# Fitting a helical minibinder to a fungal A/B barrel protein

The binder covers a largely helical surface of a stress-response A/B barrel domain-containing protein from Hypocreales. Here the target's proline, alanine, leucine and phenylalanine side chains offer nonpolar footholds among charged and polar neighbours.

Target sequence: MLTTPPRTCFEHHSIDSRPDHRYSNQQTKKMAPVTHIVLFEFKPEVTKTQRDELSAEMLGLKDKCIHSKTQKPYILRSSGGTDNSIEGLQHGITHAFVVEFASVEDRQYYVKEDPAHIAFVNKLFPFLAKPYIIDFTPGEFN

Starting binder, 81 residues: VTRAEMYRKLAEIIEQAIERAEELKLSHDALFEVGMRASRSADRAMASGDESVMSFDELLEFIEEKRREDKRKELARKRAQ

Co-folded model of the target and the binder:
């Protein structure tokens, strides 16, 4: 209670993806792309200037995230913006980002190991009311 | 030492700075400033290729400065009431 440690990784906040596909037979996913969707609901006291700076840093991860094995950037695409939908179904979400990886391995590195990503998450988290994450491989509906 | 390994060390310093600022209950704005200062220091260290450019001791002094700033602002608000 008095010294709750800061969050060190986005995954710590209830990602339900437990097992990989080890039990799915002989299917090979080595070239399976992953789309990583991140939605932000900011705390009410976070200013537009602060949201804009955090958004720019999120987009900047494409340049900062370097895979330790290749020493090269590995995020294929990253884009984002503020909600401009008209249905009224945002549920408090204001910012959305889409990050694309060439492989499951690259997404695993990003989430679990990439120091630029981890540092960004640690800085970002205190300003979010809730983060929302969903990942998928295009065309794969299990 | 690779680029990824160097940034990993700097990211640990960022994490420690943020943790300390949260433990000291810095205001929302002060916490944001600490995070930005730490990130900019890491960027400078990466650009120079010298991780010693980023100093945790300097970040601790900055955190304490922000803590004192928070206290002064709180006292000023109470006196204006």

At the outset, binder helix 1 lies along target Pro115, Ala116 and Asn122. Binder helix 2 covers target Leu54 and Phe127 and makes polar links to target Gln50, Lys64 and Lys123.

Every structure and outcome here reflects how a predictive model sees the interface, and none comes from an experiment. Each candidate carries mutations in the binder and is compared with the template, the best design so far, which is replaced only when a candidate ranks higher.

## The face formed by helices 1 and 2

What does p.Leu31Met + p.Phe32Val do in helix 2?

Result: A large predicted loss. In the template, Leu31 rests on target Pro126 and Phe127, while binder Phe32 lies against target Gln50, Glu53, Leu54 and Phe127. The candidate cannot be placed reliably. Valine may be too short to replace the ring, though the flexible methionine could also contribute.

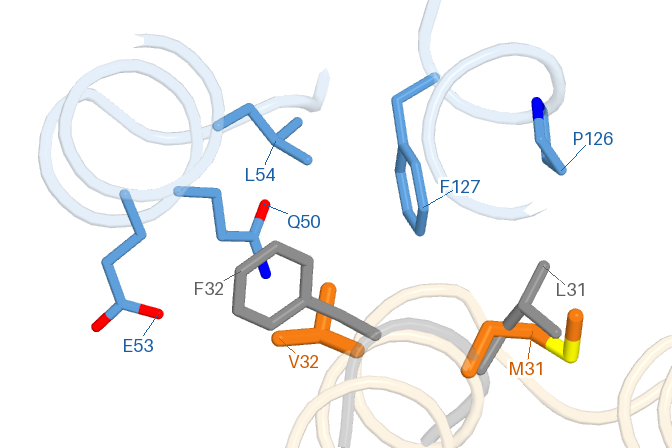
Mutations p.Leu31Met + p.Phe32Val on the template's pose, with old side chains gray, new ones orange, and target Gln50, Glu53, Leu54, Pro126 and Phe127 blue. Only one of the repeated predictions is pictured each time, with dashes for its possible hydrogen bonds; some don't hold up in repeat predictions, and the text doesn't count them.

How does p.Ala11Gly + p.His28Gln fare?

Result: It ranks far lower. Binder Ala11 in helix 1 meets target Pro115, and binder His28 in helix 2 meets target Glu45 and Phe127; after the mutations, the docking is uncertain. Glycine can loosen a helix and glutamine lacks histidine's flat ring, so either could be responsible.

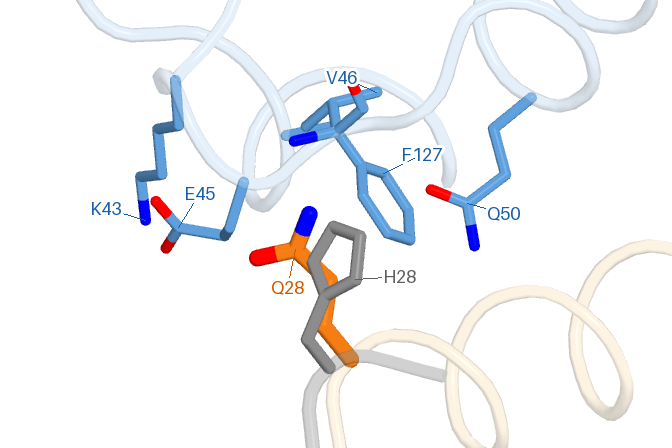
Mutation p.His28Gln with target Lys43, Glu45, Val46, Gln50 and Phe127.

What follows from p.Glu15Val + p.Asp43Trp?

Result: The modelled interface deteriorates sharply, leaving no dependable arrangement. The template's Glu15 lies against target Asn122, and binder Asp43 forms a salt bridge with target Lys64. Tryptophan cannot keep that charge pairing, and valine suits helices poorly, but their effects are not separated.

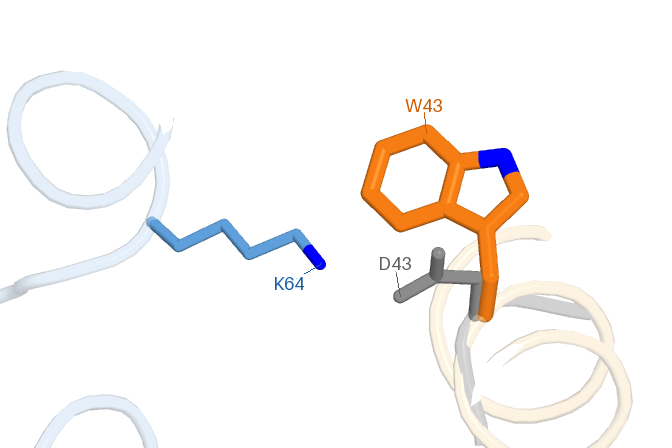
Mutation p.Asp43Trp overlaid on the template's pose beside target Lys64.

Where does p.Glu22Leu + p.Phe32Ala rank?

Result: Far below the template, with no trustworthy placement. Binder Glu22 only grazes target Pro126, whereas binder Phe32 spreads across the patch around target Leu54 and Phe127. Cutting that ring back to a methyl group is the likelier cause, although it is not tested alone.

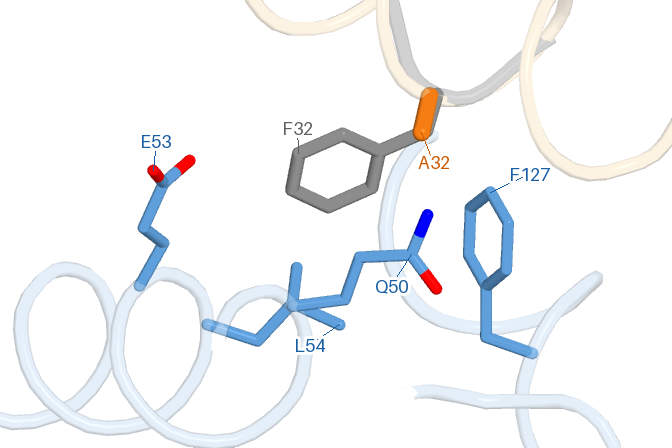
Mutation p.Phe32Ala on the template's pose, with target Gln50, Glu53, Leu54 and Phe127.

## Helix 1 and the start of helix 2

What is the effect of p.Leu24Ala, late in helix 1?

Result: A predicted gain, and this candidate becomes the template. Neither leucine nor alanine keeps a contact with the target here, so contacts do not explain the improvement.

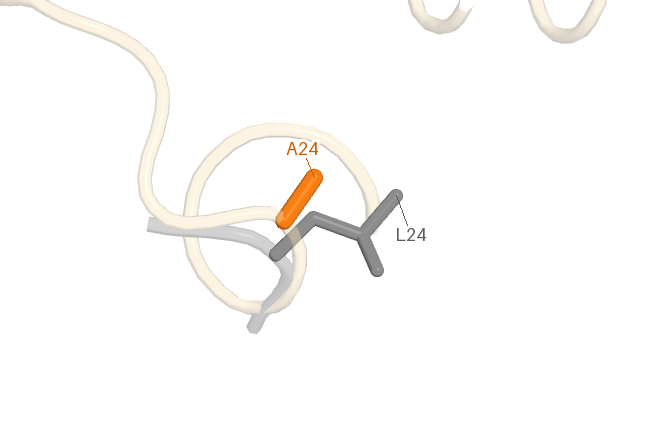
Mutation p.Leu24Ala, with no target residue near enough to draw.

How does helix 1 take p.Ala11Ser + p.Ile18Thr?

Result: The candidate comes out far behind in the prediction, its position on the target unresolved. Beforehand, binder Ala11 sits against target Pro115 and binder Ile18 just brushes target Asn122. Both mutations put hydroxyl groups at nonpolar positions, and the pair cannot show which matters.

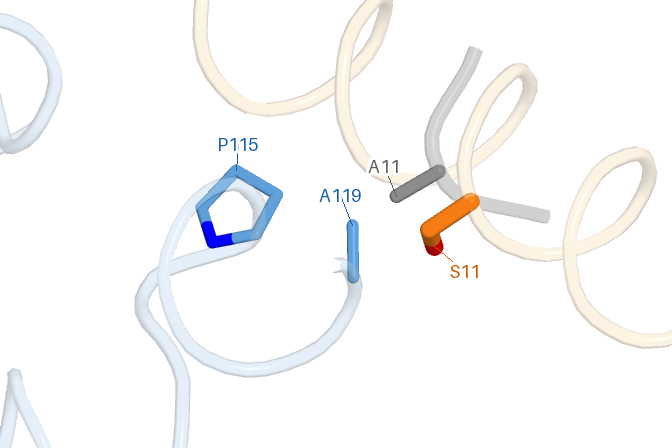
Mutation p.Ala11Ser from the paired candidate, with target Pro115 and Ala119.

What does p.Ala11Ser do alone?

Result: It also ranks far lower. Alanine's contact with target Pro115 gives way to an uncertain complex, so serine is enough to cause a large loss. Its hydroxyl probably pays a price for leaving water to face a nonpolar surface.

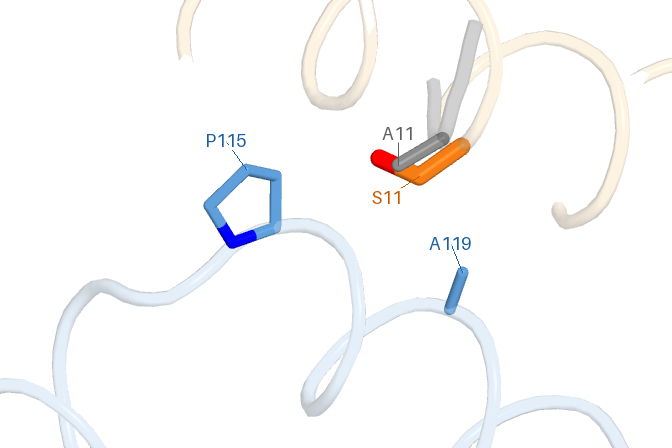
The single mutation p.Ala11Ser beside target Pro115 and Ala119.

What happens with p.His28Glu, early in helix 2?

Result: A large predicted loss. In the current template, His28 lies against target Glu45, Val46 and Phe127 and hydrogen-bonds to target Gln50. Glutamate yields no convincing pose, plausibly because it removes the ring and brings negative charge close to target Glu45.

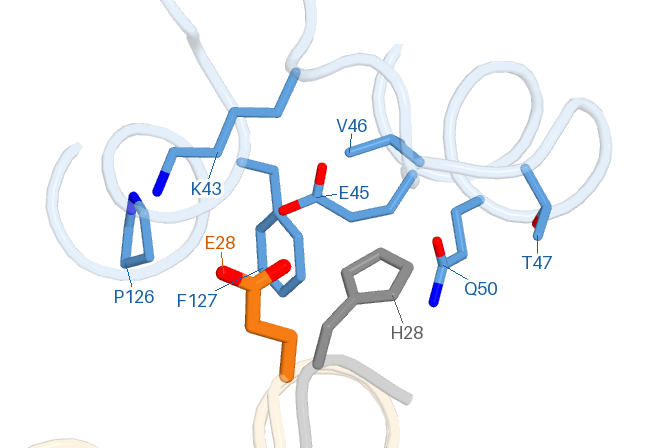
Mutation p.His28Glu among target residues including Glu45, Val46, Gln50 and Phe127.

How does p.Glu22Tyr in helix 1 compare?

Result: It falls far behind in the prediction and cannot be docked with confidence. The glutamate's marginal contact with target Pro126 hardly accounts for so large an effect. A bulky ring might crowd this edge, or the lost charge might matter.

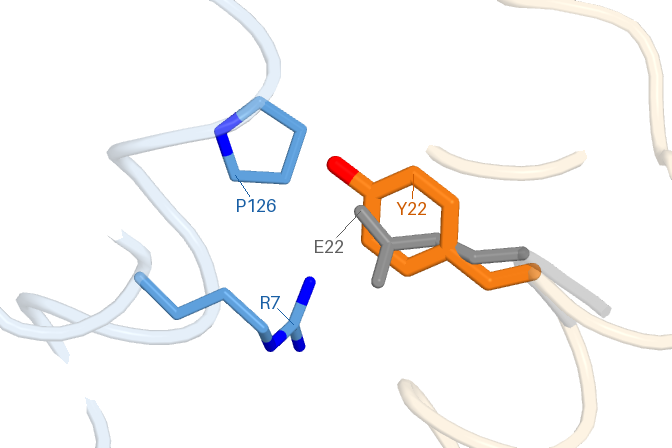
Mutation p.Glu22Tyr with target Arg7 and Pro126.

## Helix 2 and its partner helix

What comes of p.Arg8Ile + p.Met36Glu?

Result: The modelled interface deteriorates greatly, and the pose becomes unreliable. In the template, Arg8 leans on target Pro115, and binder Met36 on target Glu57 and Lys123. The new glutamate may be repelled by target Glu57, or branched isoleucine may fit worse than arginine's long stem.

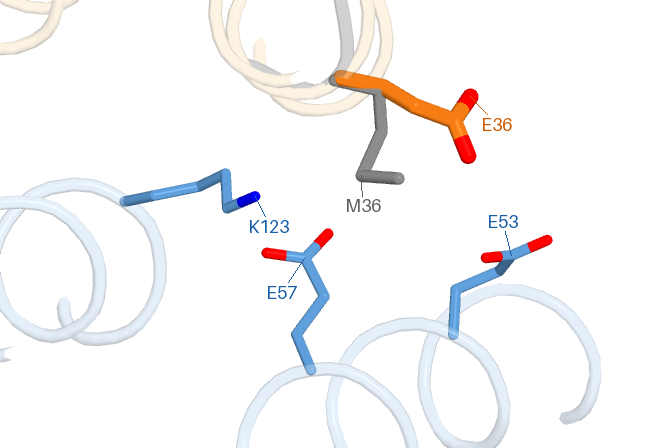
Mutation p.Met36Glu superimposed on the template's pose, with target Glu53, Glu57 and Lys123.

What does exchanging one ring for another, p.Phe32His, do?

Result: The candidate ranks far lower. Phenylalanine covers target Gln50, Glu53, Leu54 and Phe127, but with histidine no clear placement emerges. This single mutation suggests that a smaller, more polar ring is a poor match for the patch's nonpolar side chains.

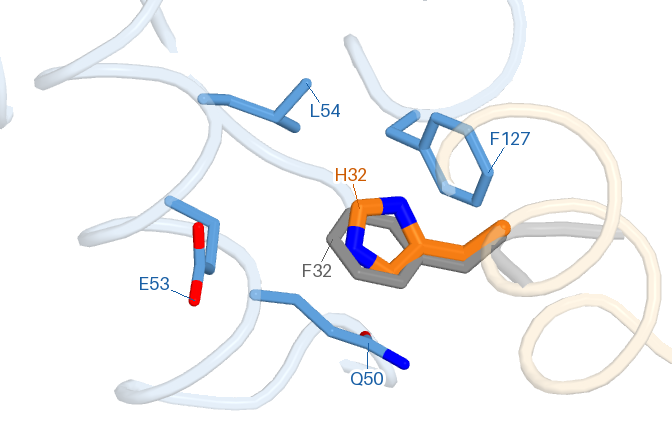
Mutation p.Phe32His on the template's pose, facing target Gln50, Glu53, Leu54 and Phe127.

How does p.His28Leu + p.Gly35Leu fare?

Result: A large predicted loss, with the docking left in doubt. Binder Gly35 scarcely reaches target Lys123, while binder His28 supplies both ring packing and a hydrogen bond to target Gln50. Leucine cannot make that bond, a possible cause that this pair does not isolate.

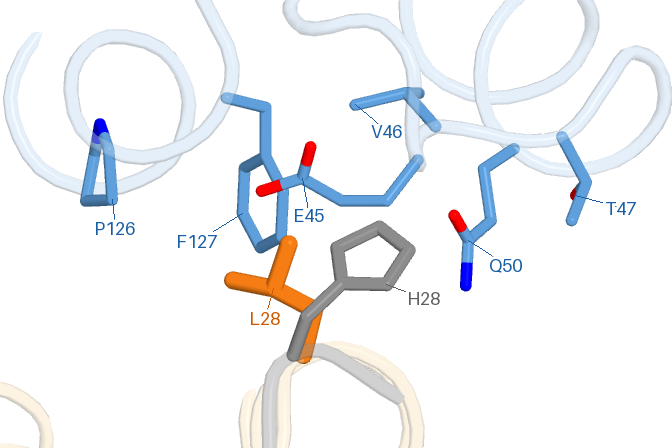
Mutation p.His28Leu on the template's pose, near target Glu45, Val46, Gln50 and Phe127.

How does p.Glu15Met + p.Gly35Leu fare?

Result: A large predicted gain, and both mutations join the template. Where glycine hardly met the target, Leu35 now presses against target Lys123 and Phe127, apparently filling spare room with nonpolar surface. Binder Met15 keeps glutamate's contact with target Asn122.

Other contacts rearrange. Binder Leu10 and Ala11 gain target Ala119, and binder Ile14 gains target Asn122, while binder Thr2, Ala4 and Ala11 leave target Gln71, Ser68 and Pro115, respectively. Neither mutation earns sole credit, but Leu35 is evidently tolerated, which points to p.His28Leu as the previous candidate's problem.

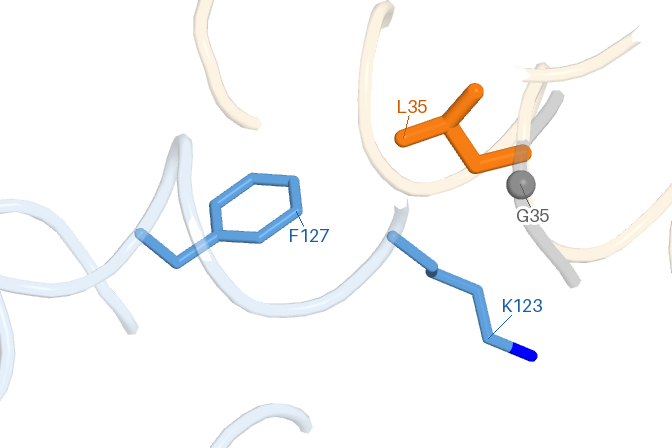
Mutation p.Gly35Leu with target Lys123 and Phe127.

## Helix 3 and the patch around target Phe127

What does p.Arg67Phe do in helix 3?

Result: It comes out far behind in the prediction. Arginine has no lasting contact with the target, yet the candidate lacks a credible pose. The contacts offer no explanation, though an effect on the binder's own fold is possible.

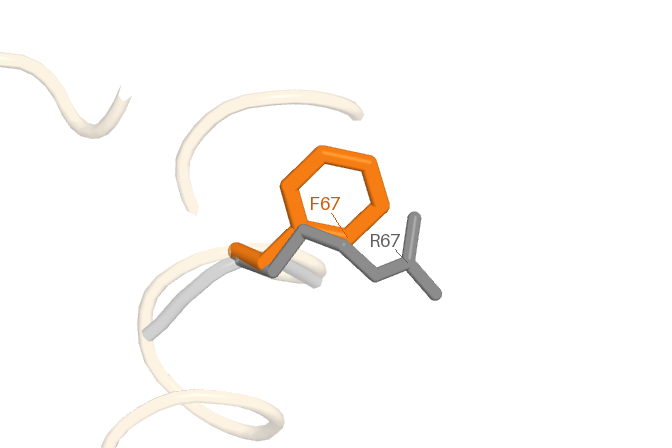
Mutation p.Arg67Phe on the template's pose, with no target residue close enough to show.

Where does p.Leu31Ala + p.Glu65Arg rank?

Result: Much lower, with no secure placement. Binder Leu31 rests on target Phe127, whereas binder Glu65 in helix 3 makes no consistent target contact. Alanine probably falls short of the target's ring, but the charge reversal cannot be dismissed, given the preceding helix 3 result.

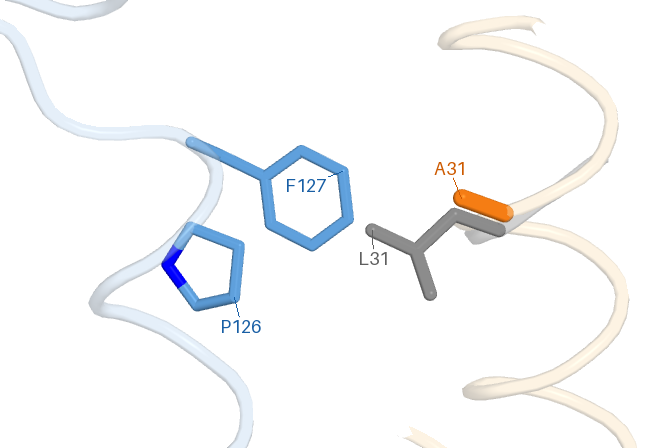
Mutation p.Leu31Ala overlaid on the template's pose, with target Pro126 and Phe127.

What follows from p.Leu31Tyr + p.Phe32Tyr?

Result: The modelled interface deteriorates severely. Both original side chains touch target Phe127, and binder Phe32 also reaches target Leu54; with tyrosines, the complex is poorly defined. Extra bulk and hydroxyl groups may not fit this nonpolar cluster, and either position could be at fault.

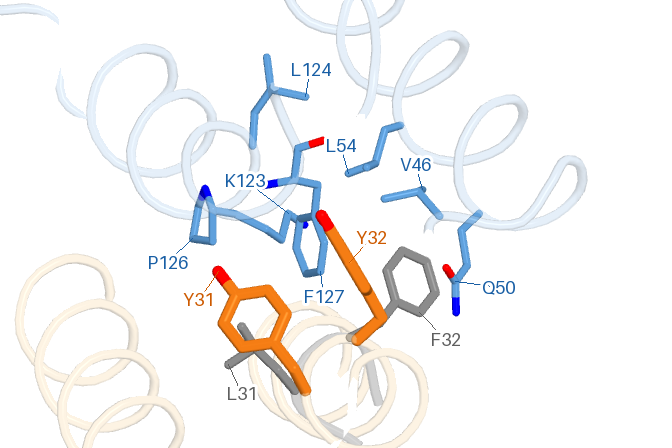
Mutations p.Leu31Tyr + p.Phe32Tyr on the template's pose, near target Gln50, Leu54, Pro126 and Phe127.

## The helix 1 side of the interface

What is the effect of p.Ile18Thr + p.Asp70Glu?

Result: The candidate comes out ahead in the prediction, and both mutations are kept. Binder Ile18 now lies against target Pro126, which the smaller threonine only skims. Binder position 70, in helix 3, has no persistent target contact with either side chain.

Meanwhile, binder Ala11 gains packing against target Ile118 and a backbone hydrogen bond with target Asn122. Helix 1 may be settling closer, although neither mutation is isolated. The outcome fits serine being the trouble in the earlier p.Ala11Ser + p.Ile18Thr pair.

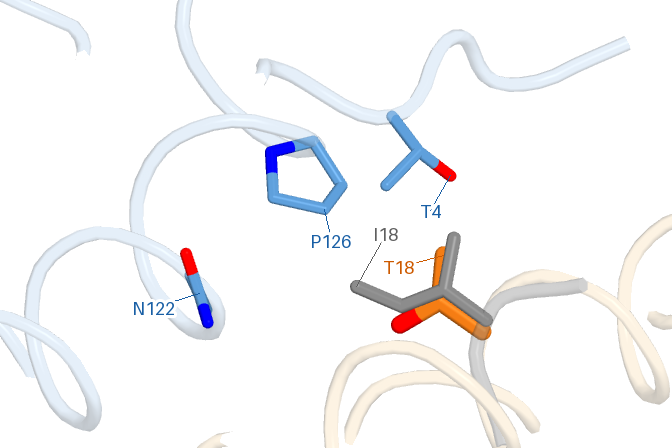
Mutation p.Ile18Thr with target Thr4, Asn122 and Pro126.

How does p.Met15Gln + p.Glu33Arg compare?

Result: It ranks far lower. Binder Met15 lies against target Asn122, a contact that glutamine fails to hold, perhaps because its amide prefers water. Binder position 33, in helix 2, has no regular target contact before or after, although its charge reversal could still contribute.

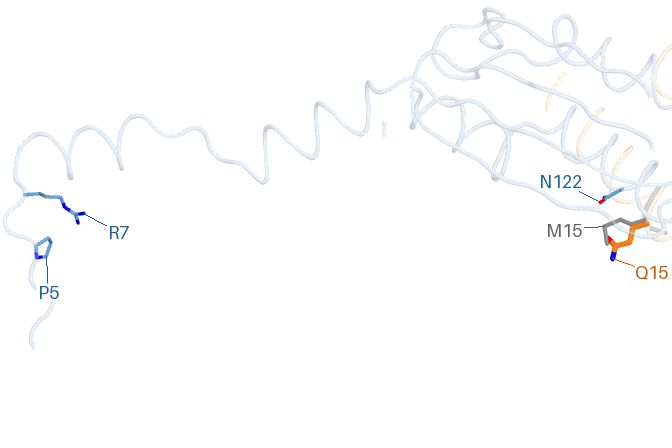
Mutation p.Met15Gln with target Pro5, Arg7 and Asn122.

What happens with p.Tyr7Met, early in helix 1?

Result: A large predicted loss. Tyrosine spans target Lys64, Pro115 and Ala116, while methionine keeps only the proline and alanine. The binder shifts, and its Met15 parts from target Asn122. The broad, rigid ring therefore seems to help position the rest of the helix.

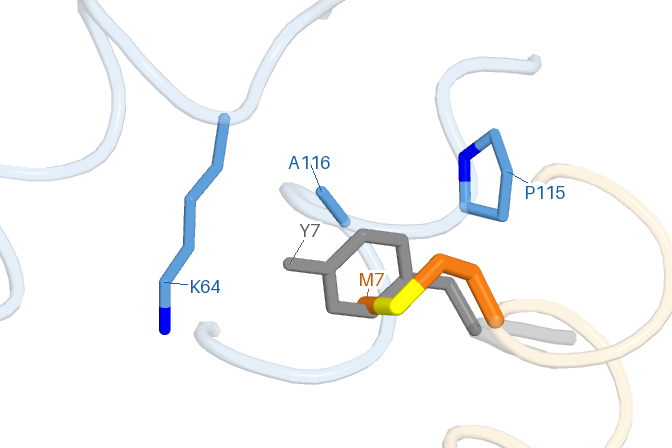
Mutation p.Tyr7Met with target Lys64, Pro115 and Ala116.

## The whole interface

The best design carries p.Glu15Met + p.Ile18Thr + p.Leu24Ala + p.Gly35Leu + p.Asp70Glu. It ranks far above the starting binder, and its interface is predicted with confidence.

Final binder: VTRAEMYRKLAEIIMQATERAEEAKLSHDALFEVLMRASRSADRAMASGDESVMSFDELLEFIEEKRREEKRKELARKRAQ

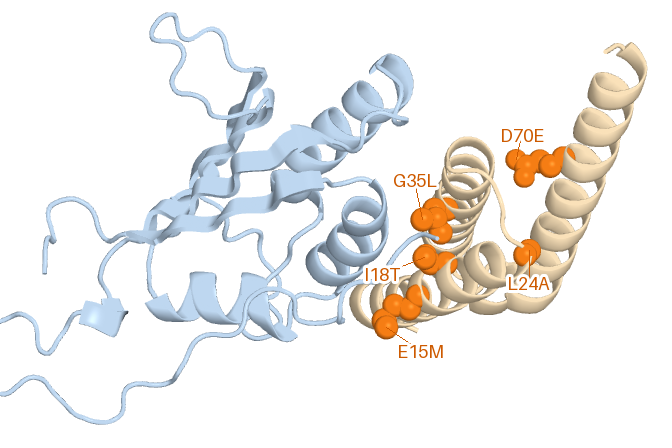
The final complex, with the target pale blue, the binder pale orange and side chains that differ from the start as orange spheres.

On binder helix 2, the predictions favor a nonpolar cluster of Leu31, Phe32 and Leu35 around target Phe127, with the binder's phenylalanine also covering target Leu54. Hydrogen bonds flank this cluster: in the final model, binder His28, Asp29 and Ser39 pair with target Glu45, Gln50 and Lys123, respectively. Binder Met36 adds packing against that lysine.

On binder helix 1, they favor aromatic Tyr7 and long Arg8 over target Pro115, small nonpolar Ala11 against target Ile118 and Ala119, and hydrophobic Leu10, Ile14 and Met15 along target Ala119 and Asn122.

Single mutations give the firmest support for keeping binder Tyr7, Ala11, His28 and Phe32. The predictions argue against a hydroxyl at binder position 11, an acid at 28 and a polar ring at 32, and, less directly, against shrinking or enlarging the pair at 31 and 32. They also favor keeping binder Glu22 and Arg67 over the aromatic replacements tried, even though these positions have little or no contact with the target.